Client: The target is mannan-binding lectin from Microcystis: MPNFSHTCSSINYDPDSTILSAECQARDGEWLPTELRLSDHIGNIDGELQFGDQNFQETCQDCHLEFGDGEQSVWLVCTCQTMDGEWKSTQILLDSQIDNNDSQLEIG

The starting design is an 84-residue minibinder: MLTEEEFAALMDQPNAEVFSKEQLDAMFDFLKREGLKELVENPAAKAQLSNAYANVKRGGKKGKRRFQLILRKLWRLVQKKKAA

A model of the two together, with the target as the first chain:
């Protein structure tokens, strides 16, 4: 399981750009800035956020990060539209698919 | 071009079956061409359908399966509204 939160710090999300940003540790131990545009990899299907899709921001609002107990999990939390237009709270574990590869955030 | 009858017949197939790209392309074109009331009145459904279809081109069984899921959800919504 990718666990980028274990080797990255200063993890932040900008809802206007949908960019996840962090400082992540490279193999030589140096901490370097890196970014990943979440809208390229996450979509909304019937009110549920899912990896392997895109452009979740088109039908979701109030998107923000939440950190799990122990700071070992990072969640994207949004309110998203179902297929019939109703708004539903949803969340997706970013650590499940995002990895730090030599200071570069990637989908794993 | 798919007719409504042909579209409905594809929707009656088991969910485990993955449609070919050609079938999925034709099904997407049918929905766009017919201007289904659900797409015109529900921009959330339209956006979700369009985004899922883009994944068909990025390939693989996952992209096709996700688009197929959206098609089936939309079709159920269409049938529910016709019954109301």
């Amino acid at each position: 399981m990718p666990n980028f939160s274990h080797t990255c710090s200063s993890i932040n999300y900008d809802p206007d750009s949908t960019i996840l940003s962090a400082e992540c540790q490279a193999r030589d131990g140096e901490w370097l800035p890196t970014e990943l545009r979440l809208s390229d990899h996450i979509g909304n299907i019937d009110g549920e956020l899912q990896f392997g899709d895109q452009n979740f921001q088109e039908t979701c609002q109030d998107c923000h990060l939440e950190f799990g107990d122990g700071e070992q999990s990072v969640w994207l939390v949004c309110t998203c539209q179902t297929m019939d237009g109703e708004w539903k709270s949803t969340q997706i574990l970013l650590d499940s698919q995002i990895d730090n590869n030599d200071s570069q955030l990637e989908i794993g | 071009m798919l007719t409504e009858e042909e579209f409905a017949a594809l929707m009656d197939q088991p969910n485990a079956e993955v449609f070919s790209k050609e079938q999925l392309d034709a099904m997407f074109d049918f929905l766009k061409r017919e201007g289904l009331k659900e797409l015109v009145e529900n921009p959330a459904a339209k956006a979700q359908l369009s985004n899922a279809y883009a994944n068909v081109k990025r390939g693989g069984k996952k992209g096709k399966r996700r688009f197929q899921l959206i098609l089936r959800k939309l079709w159920r919504l269409v049938q529910k509204k016709k019954a109301a």

Where do they meet?

Consultant: Binder helices 4 and 5 lie across target strands and loops. The target offers nonpolar Ile45 and Met83, plus a largely polar stretch from Gln50 to Glu58. All structures and outcomes here are computed predictions, untested by experiment.

Client: The first trial makes Gln48→Tyr and Ile70→Ala in the binder. Gln48, in helix 4, touches target Asn44 and Met83 and hydrogen-bonds to the backbones of Asp46 and Gln81. Ile70, in helix 5, rests against target Ile45 and Met83. What happens?

Consultant: Predicted binding is weaker, with no reliable placement of the binder. Tyrosine probably cannot reproduce the amide's hydrogen bonds, and alanine removes nonpolar surface, but their effects cannot be separated.

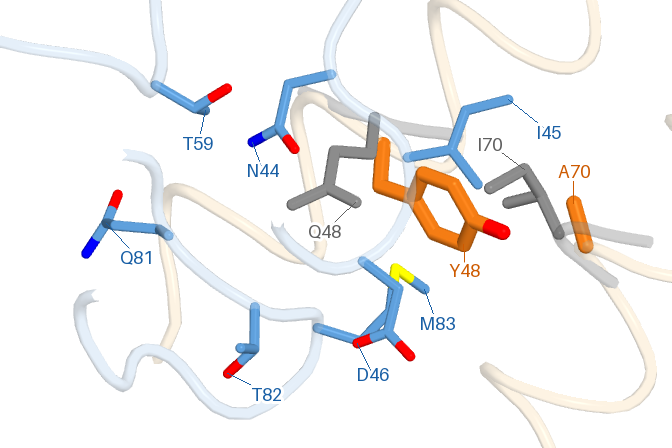
Gln48→Tyr and Ile70→Ala, laid onto the earlier pose near target Ile45, Asp46 and Met83, with old side chains gray, new ones orange and target residues blue. The close-ups each come from a single predicted structure, whose polar contacts are dashed; some don't hold up in repeat predictions, and the text doesn't count them.

Client: What about Asn51→Leu and Asn55→Arg in helix 4? Binder Asn51 hydrogen-bonds to target Gln54, Asn55 and Glu58, and binder Asn55 to target Gly52, Asp53 and Gln54.

Consultant: The pair is predicted to weaken binding, and its contacts are uncertain. Leucine's side chain cannot hydrogen-bond and arginine is much longer than asparagine, so both may disrupt this polar network.

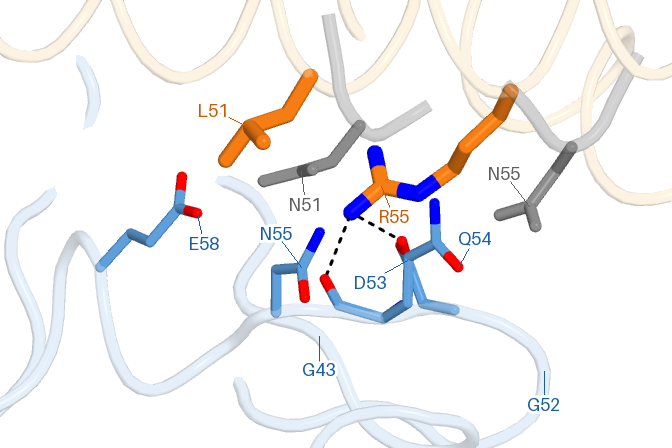
Asn51→Leu and Asn55→Arg near target Asp53, Gln54 and Glu58.

Client: And Ala44→Val with Leu69→Phe? Ala44, in helix 4, sits against target Gln81, while Leu69, in helix 5, has no consistent target partner.

Consultant: This variant is less likely to bind, by the model. No dependable complex emerges, so crowding by the larger side chains is only a guess.

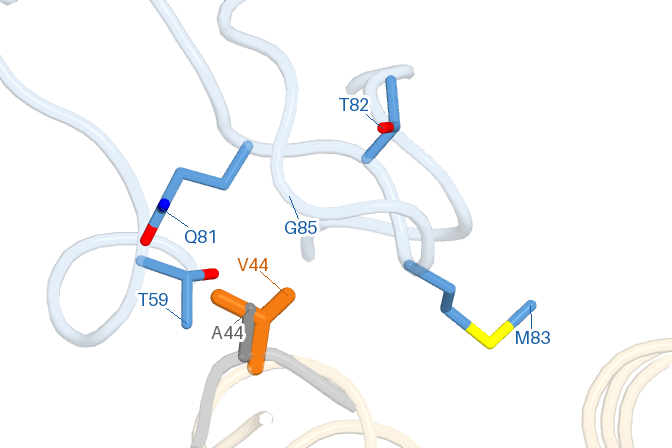
Ala44→Val near target Thr59 and Gln81.

Client: How do Asn42→Trp and Ala44→Leu fare? Asn42, in a binder loop, hydrogen-bonds to the backbone of target Met83 and touches Asp84. Ala44 meets target Gln81.

Consultant: The design is predicted to bind worse, with its docking unresolved. Two bulky residues may be hard to fit so near the target's backbone.

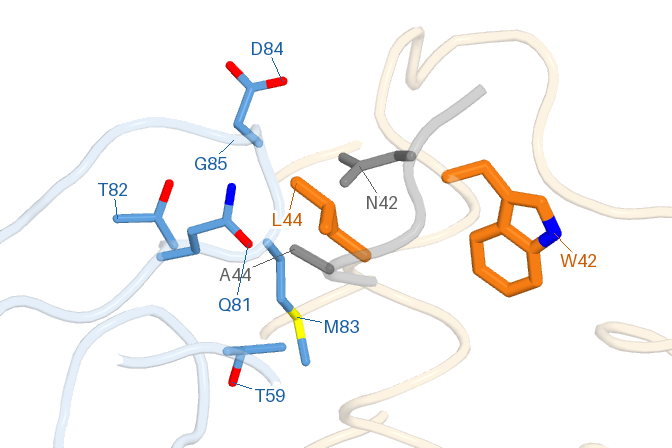
Asn42→Trp and Ala44→Leu near target Gln81, Met83 and Asp84.

Client: Suppose Ala44→Tyr and Ala45→Phe replace the helix 4 methyl groups that touch target Gln81 and Met83, respectively?

Consultant: Predicted binding weakens, and the new contacts cannot be assigned. Alanine lets a helix approach closely, whereas aromatic rings could hold it away.

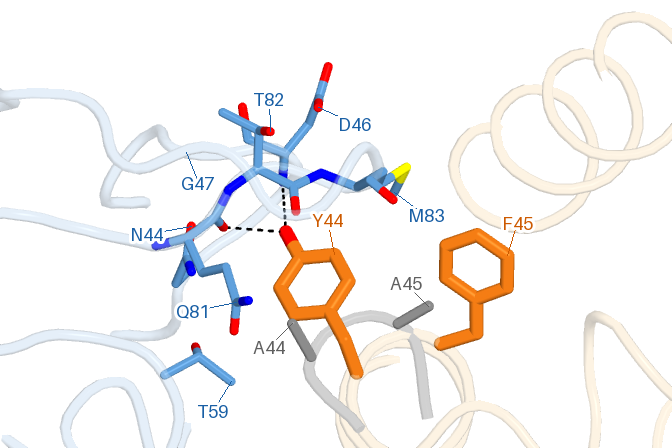
Ala44→Tyr and Ala45→Phe near target Gln81 and Met83.

Client: Another trial pairs Asn51→Leu with Arg66→Gln. Asn51 bonds to target Gln54, Asn55 and Glu58. Arg66, in helix 5, hydrogen-bonds to target Gln50 and the Phe51 backbone, and touches Gly52.

Consultant: That combination is predicted to bind worse and yields no trustworthy arrangement. Losing the Asn51 amide is a plausible cause, although Asn51→Leu is never tried alone.

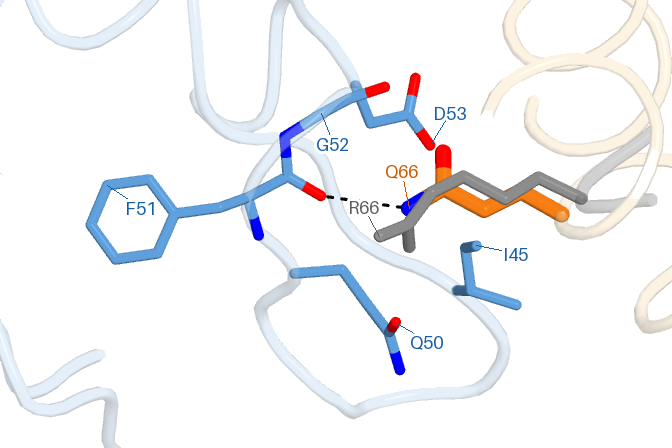
Arg66→Gln near target Gln50, Phe51 and Gly52.

Client: What of Asn51→Arg, in that same polar network, with Ile70→Leu, where isoleucine contacts target Ile45 and Met83?

Consultant: By the model, binding is less likely, and the geometry is unclear. Arginine may overreach asparagine's partners despite the nearby acids, or leucine's different branching may fit poorly.

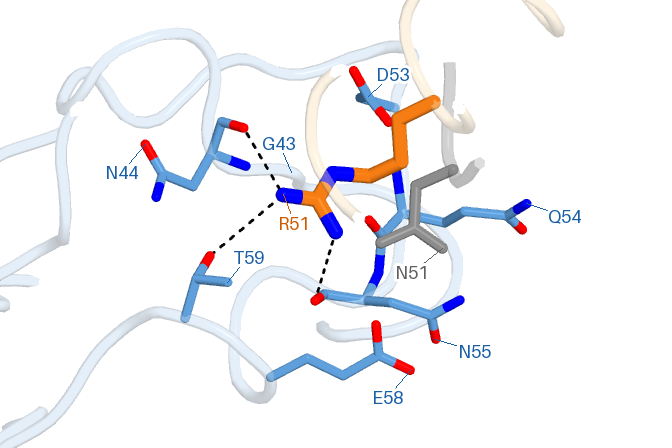
Asn51→Arg near target Gln54, Asn55 and Glu58.

Client: And Asn51→Tyr with Asn55→Lys, replacing both asparagines that hydrogen-bond along the target's Gly52 to Glu58 stretch?

Consultant: These are predicted to weaken binding. With no settled pose, I can only infer that a ring and a long amine are poor stand-ins for short amides that both donate and accept hydrogen bonds.

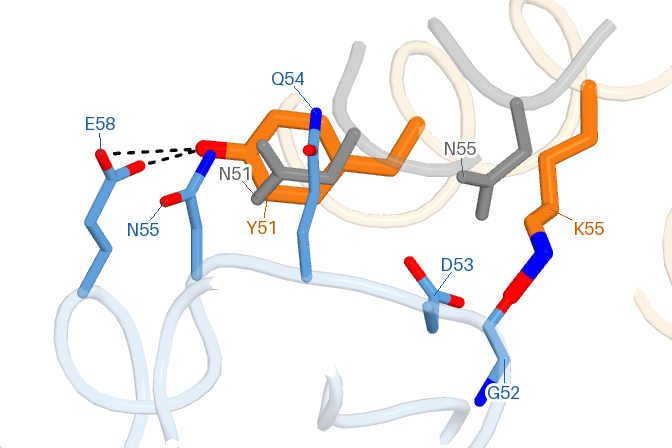
Asn51→Tyr and Asn55→Lys near target Gly52, Asp53 and Glu58.

Client: How about Ala45→Tyr and Leu69→Met? Ala45 touches target Met83, and Leu69 lacks a regular contact.

Consultant: Predicted binding is weaker, so the starting sequence remains the best design so far. The variant cannot be placed reliably, though tyrosine may be too large beside target Met83.

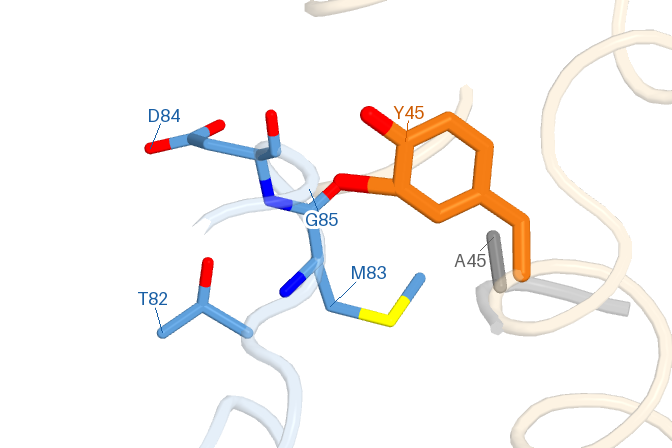
Ala45→Tyr near target Met83 and Asp84.

Client: What about Leu49→Ile and Arg66→Leu? Leu49, in helix 4, has no consistent target contact, while Arg66 hydrogen-bonds to target Gln50 and Phe51 and touches Gly52.

Consultant: The pair is predicted to strengthen binding greatly, and both substitutions carry forward. Ile49 reaches target Met83, and Leu66 lies against target Ile45 and Gln50. Binder Leu74 also meets Met83, and binder Gln48 adds a hydrogen bond to the target's Thr82 backbone. Meanwhile binder Asn42 loses its packing against target Asp84, and binder Asn55 its bond to target Gln54. Fuller nonpolar coverage of Ile45 and Met83 probably outweighs the lost hydrogen bonds, but neither substitution can take sole credit.

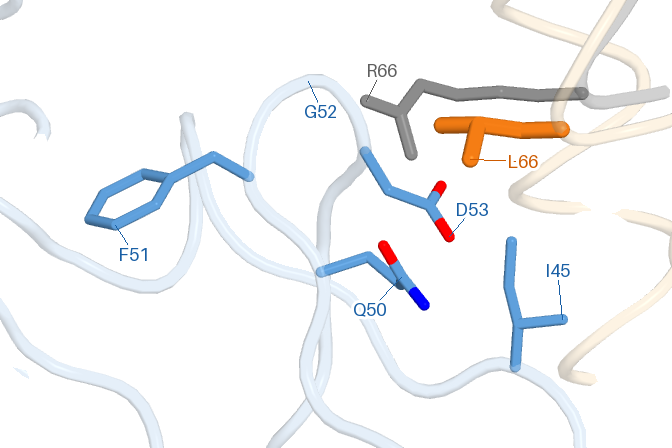
Arg66→Leu near target Ile45 and Gln50.

Client: On that design, what do Ala44→Glu and Ala52→Arg do? Both are in helix 4, where Ala44 contacts target Gln81 and Ala52 only grazes target Asp53 and Gln54.

Consultant: Predicted binding is far weaker. Glu44 touches target Gln81 and Gly85, and Arg52 bonds to the target's Asn44 backbone and forms a salt bridge with Asp53. Binder Lys73 gains another with target Glu48. However, binder Gln48 loses target Asn44 and Thr82, and Ile49 leaves target Met83. The new charge pairs apparently fail to compensate for a disturbed center.

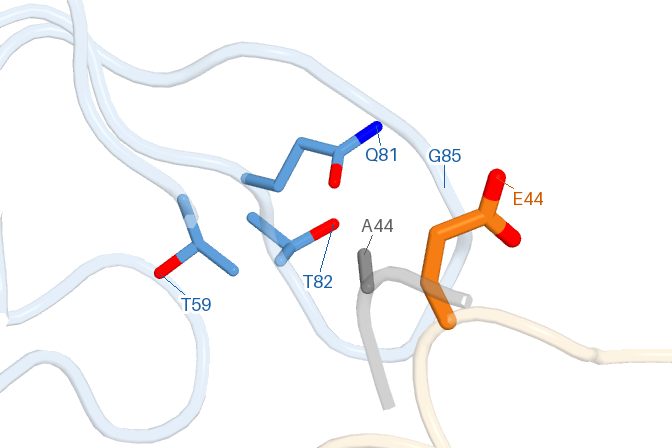
Ala44→Glu near target Gln81 and Gly85.

Client: And Leu66→Gly with Leu77→Phe in helix 5? Leu66 covers target Ile45 and Gln50, and Leu77 touches target Met83 and Asp84.

Consultant: This design is predicted to bind much worse than the best design so far. Gly66 scarcely reaches target Ile45, and Phe77 holds no lasting contact, although binder Asn55 regains its bond to target Gln54. Lost packing is the likely cause, and glycine may also loosen the helix.

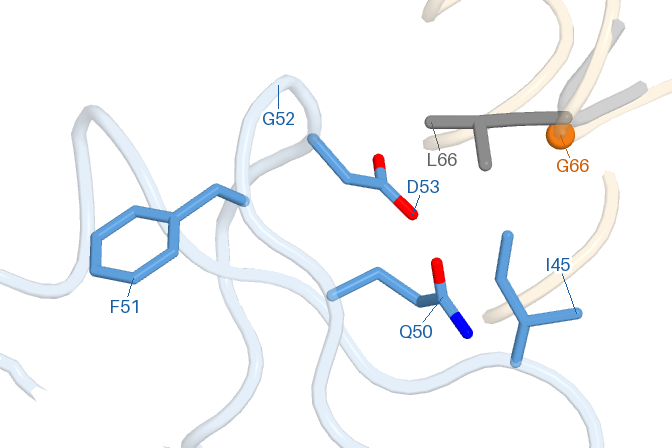
Leu66→Gly near target Ile45 and Gln50.

Client: What follows from Ala44→Leu and Ala45→Phe, at the alanines against target Gln81 and Met83?

Consultant: The variant is far less likely to bind, by the model, and finds no convincing position. That fits the idea that this part of helix 4 has little spare room.

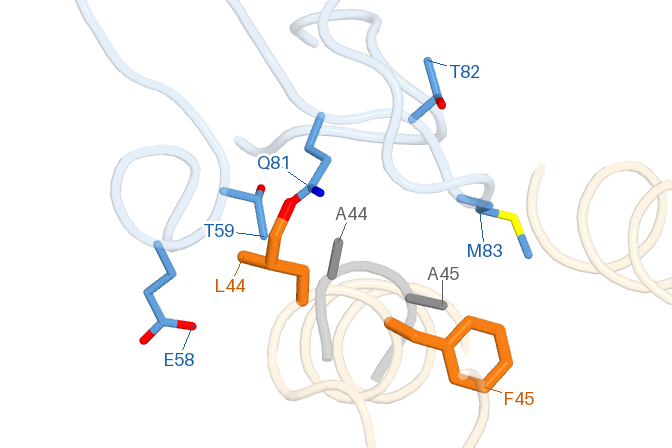
Ala44→Leu and Ala45→Phe near target Gln81 and Met83.

Client: Consider Ala47→Glu and Gln48→Ile in helix 4. Ala47 brushes target Glu58 and Thr59. Gln48 touches target Asn44 and Met83 and bonds to the backbones of Asp46, Gln81 and Thr82.

Consultant: They are predicted to weaken binding sharply, leaving the interface undefined. Isoleucine cannot make those side-chain hydrogen bonds, and glutamate may be repelled by target Glu58.

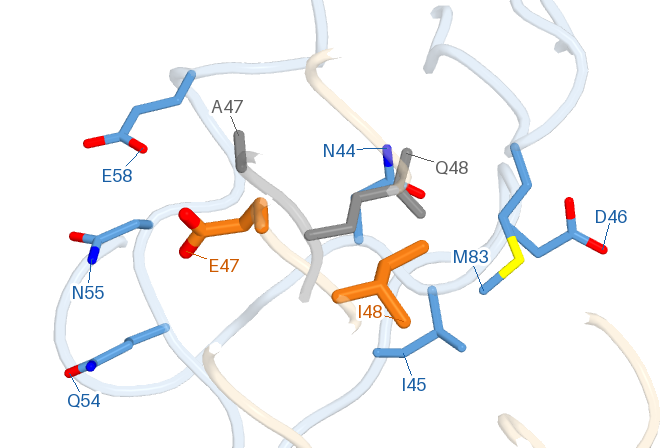
Ala47→Glu and Gln48→Ile near target Asp46, Glu58 and Met83.

Client: How about Asn42→Ser and Lys73→Val? Loop residue Asn42 now only skims target Met83 and Asp84. Lys73, in helix 5, touches target Asp46 and Met83 and forms a salt bridge with Asp46.

Consultant: Predicted binding is stronger, and both substitutions join the best design so far. Val73 keeps both packing partners without the salt bridge, Ser42 lightly brushes target Met83, and binder Leu39 gains contact with target Asp84. A compact side chain may supply the useful packing with less flexibility to lose than lysine, though serine could contribute too.

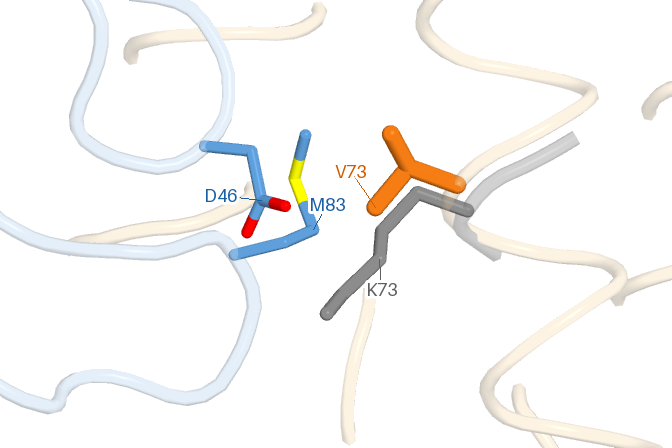
Lys73→Val near target Asp46 and Met83.

Client: And Ala47→Arg with Val73→Asn? Ala47 is marginally in contact with target Glu58 and Thr59, and Val73 sits against target Asp46 and Met83.

Consultant: The result is predicted to bind far worse. Arg47 reaches target Thr59, but Asn73 keeps only target Asp46, and binder Ala45 also loses target Met83. Uncovering that methionine probably costs more than the added contact provides.

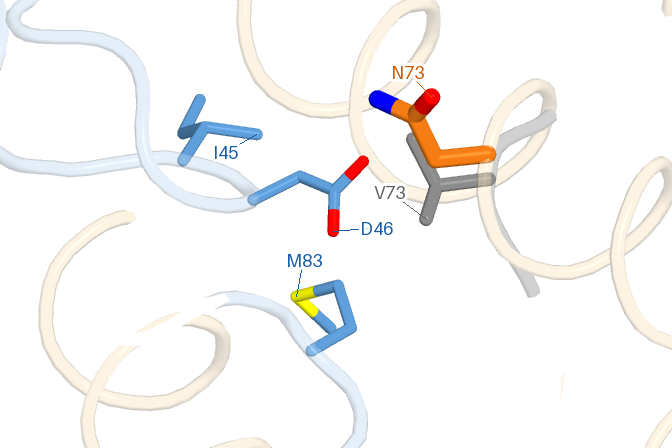
Val73→Asn near target Asp46 and Met83.

Client: What about Ala47→Met and Asn55→Phe? Ala47 grazes target Glu58 and Thr59, and binder Asn55 hydrogen-bonds to target Asp53 and the Gly52 backbone.

Consultant: Predicted binding is much weaker. Met47 contacts target Glu58 and Thr59, and Phe55 lies along target Gly52 to Gln54 without the hydrogen bonds. Binder Leu69 gains target Gln50, but binder Ala45 and Leu66 lose target Met83 and Gly52, respectively. Nonpolar contact seems a poor exchange for hydrogen bonding on this loop.

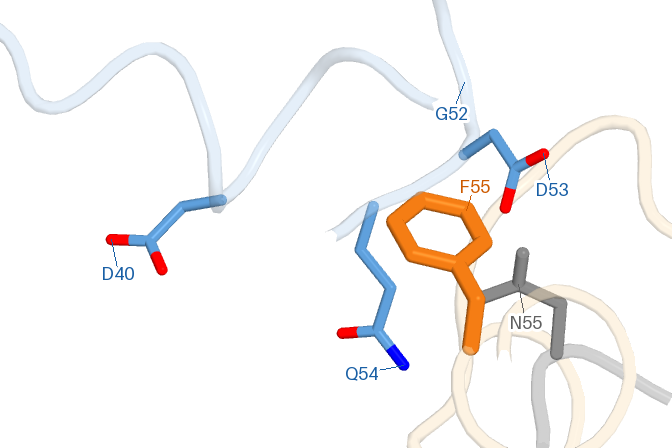
Asn55→Phe near target Gly52, Asp53 and Gln54.

Client: Which design is best overall?

Consultant: The one carrying Asn42→Ser, Leu49→Ile, Arg66→Leu and Lys73→Val: MLTEEEFAALMDQPNAEVFSKEQLDAMFDFLKREGLKELVESPAAKAQISNAYANVKRGGKKGKRLFQLILRVLWRLVQKKKAA

It is predicted to bind far better than the start, with a confidently modelled interface.

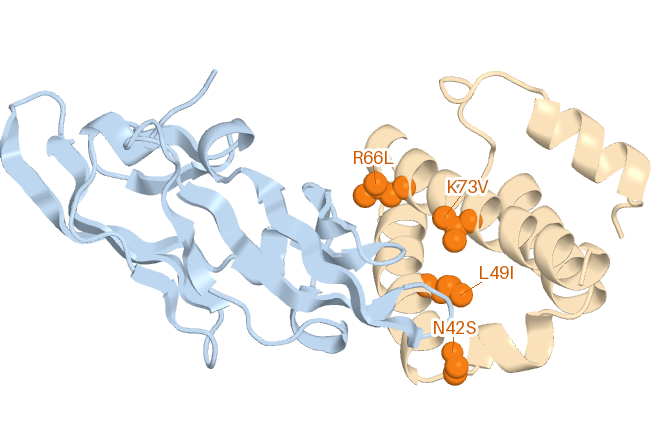
The final complex, with the target pale blue, the binder pale orange and side chains that differ from the start as orange spheres.

Client: So what does this target want from a binder?

Consultant: The predictions favor aliphatic side chains around target Ile45 and Met83. Binder Leu66, Leu69 and Ile70 cover the isoleucine, while Ala45, Ile70, Val73, Leu74 and Leu77 surround the methionine. They also favor keeping amides at binder Gln48, Asn51 and Asn55 to hydrogen-bond with the target's backbone and polar side chains, and small residues at binder positions 44, 45, 47 and 52.

They disfavor adding bulk or charge at those alanines, replacing the amides, or trading nonpolar packing for salt bridges. Because the substitutions come in pairs, each preference for a single position remains an inference.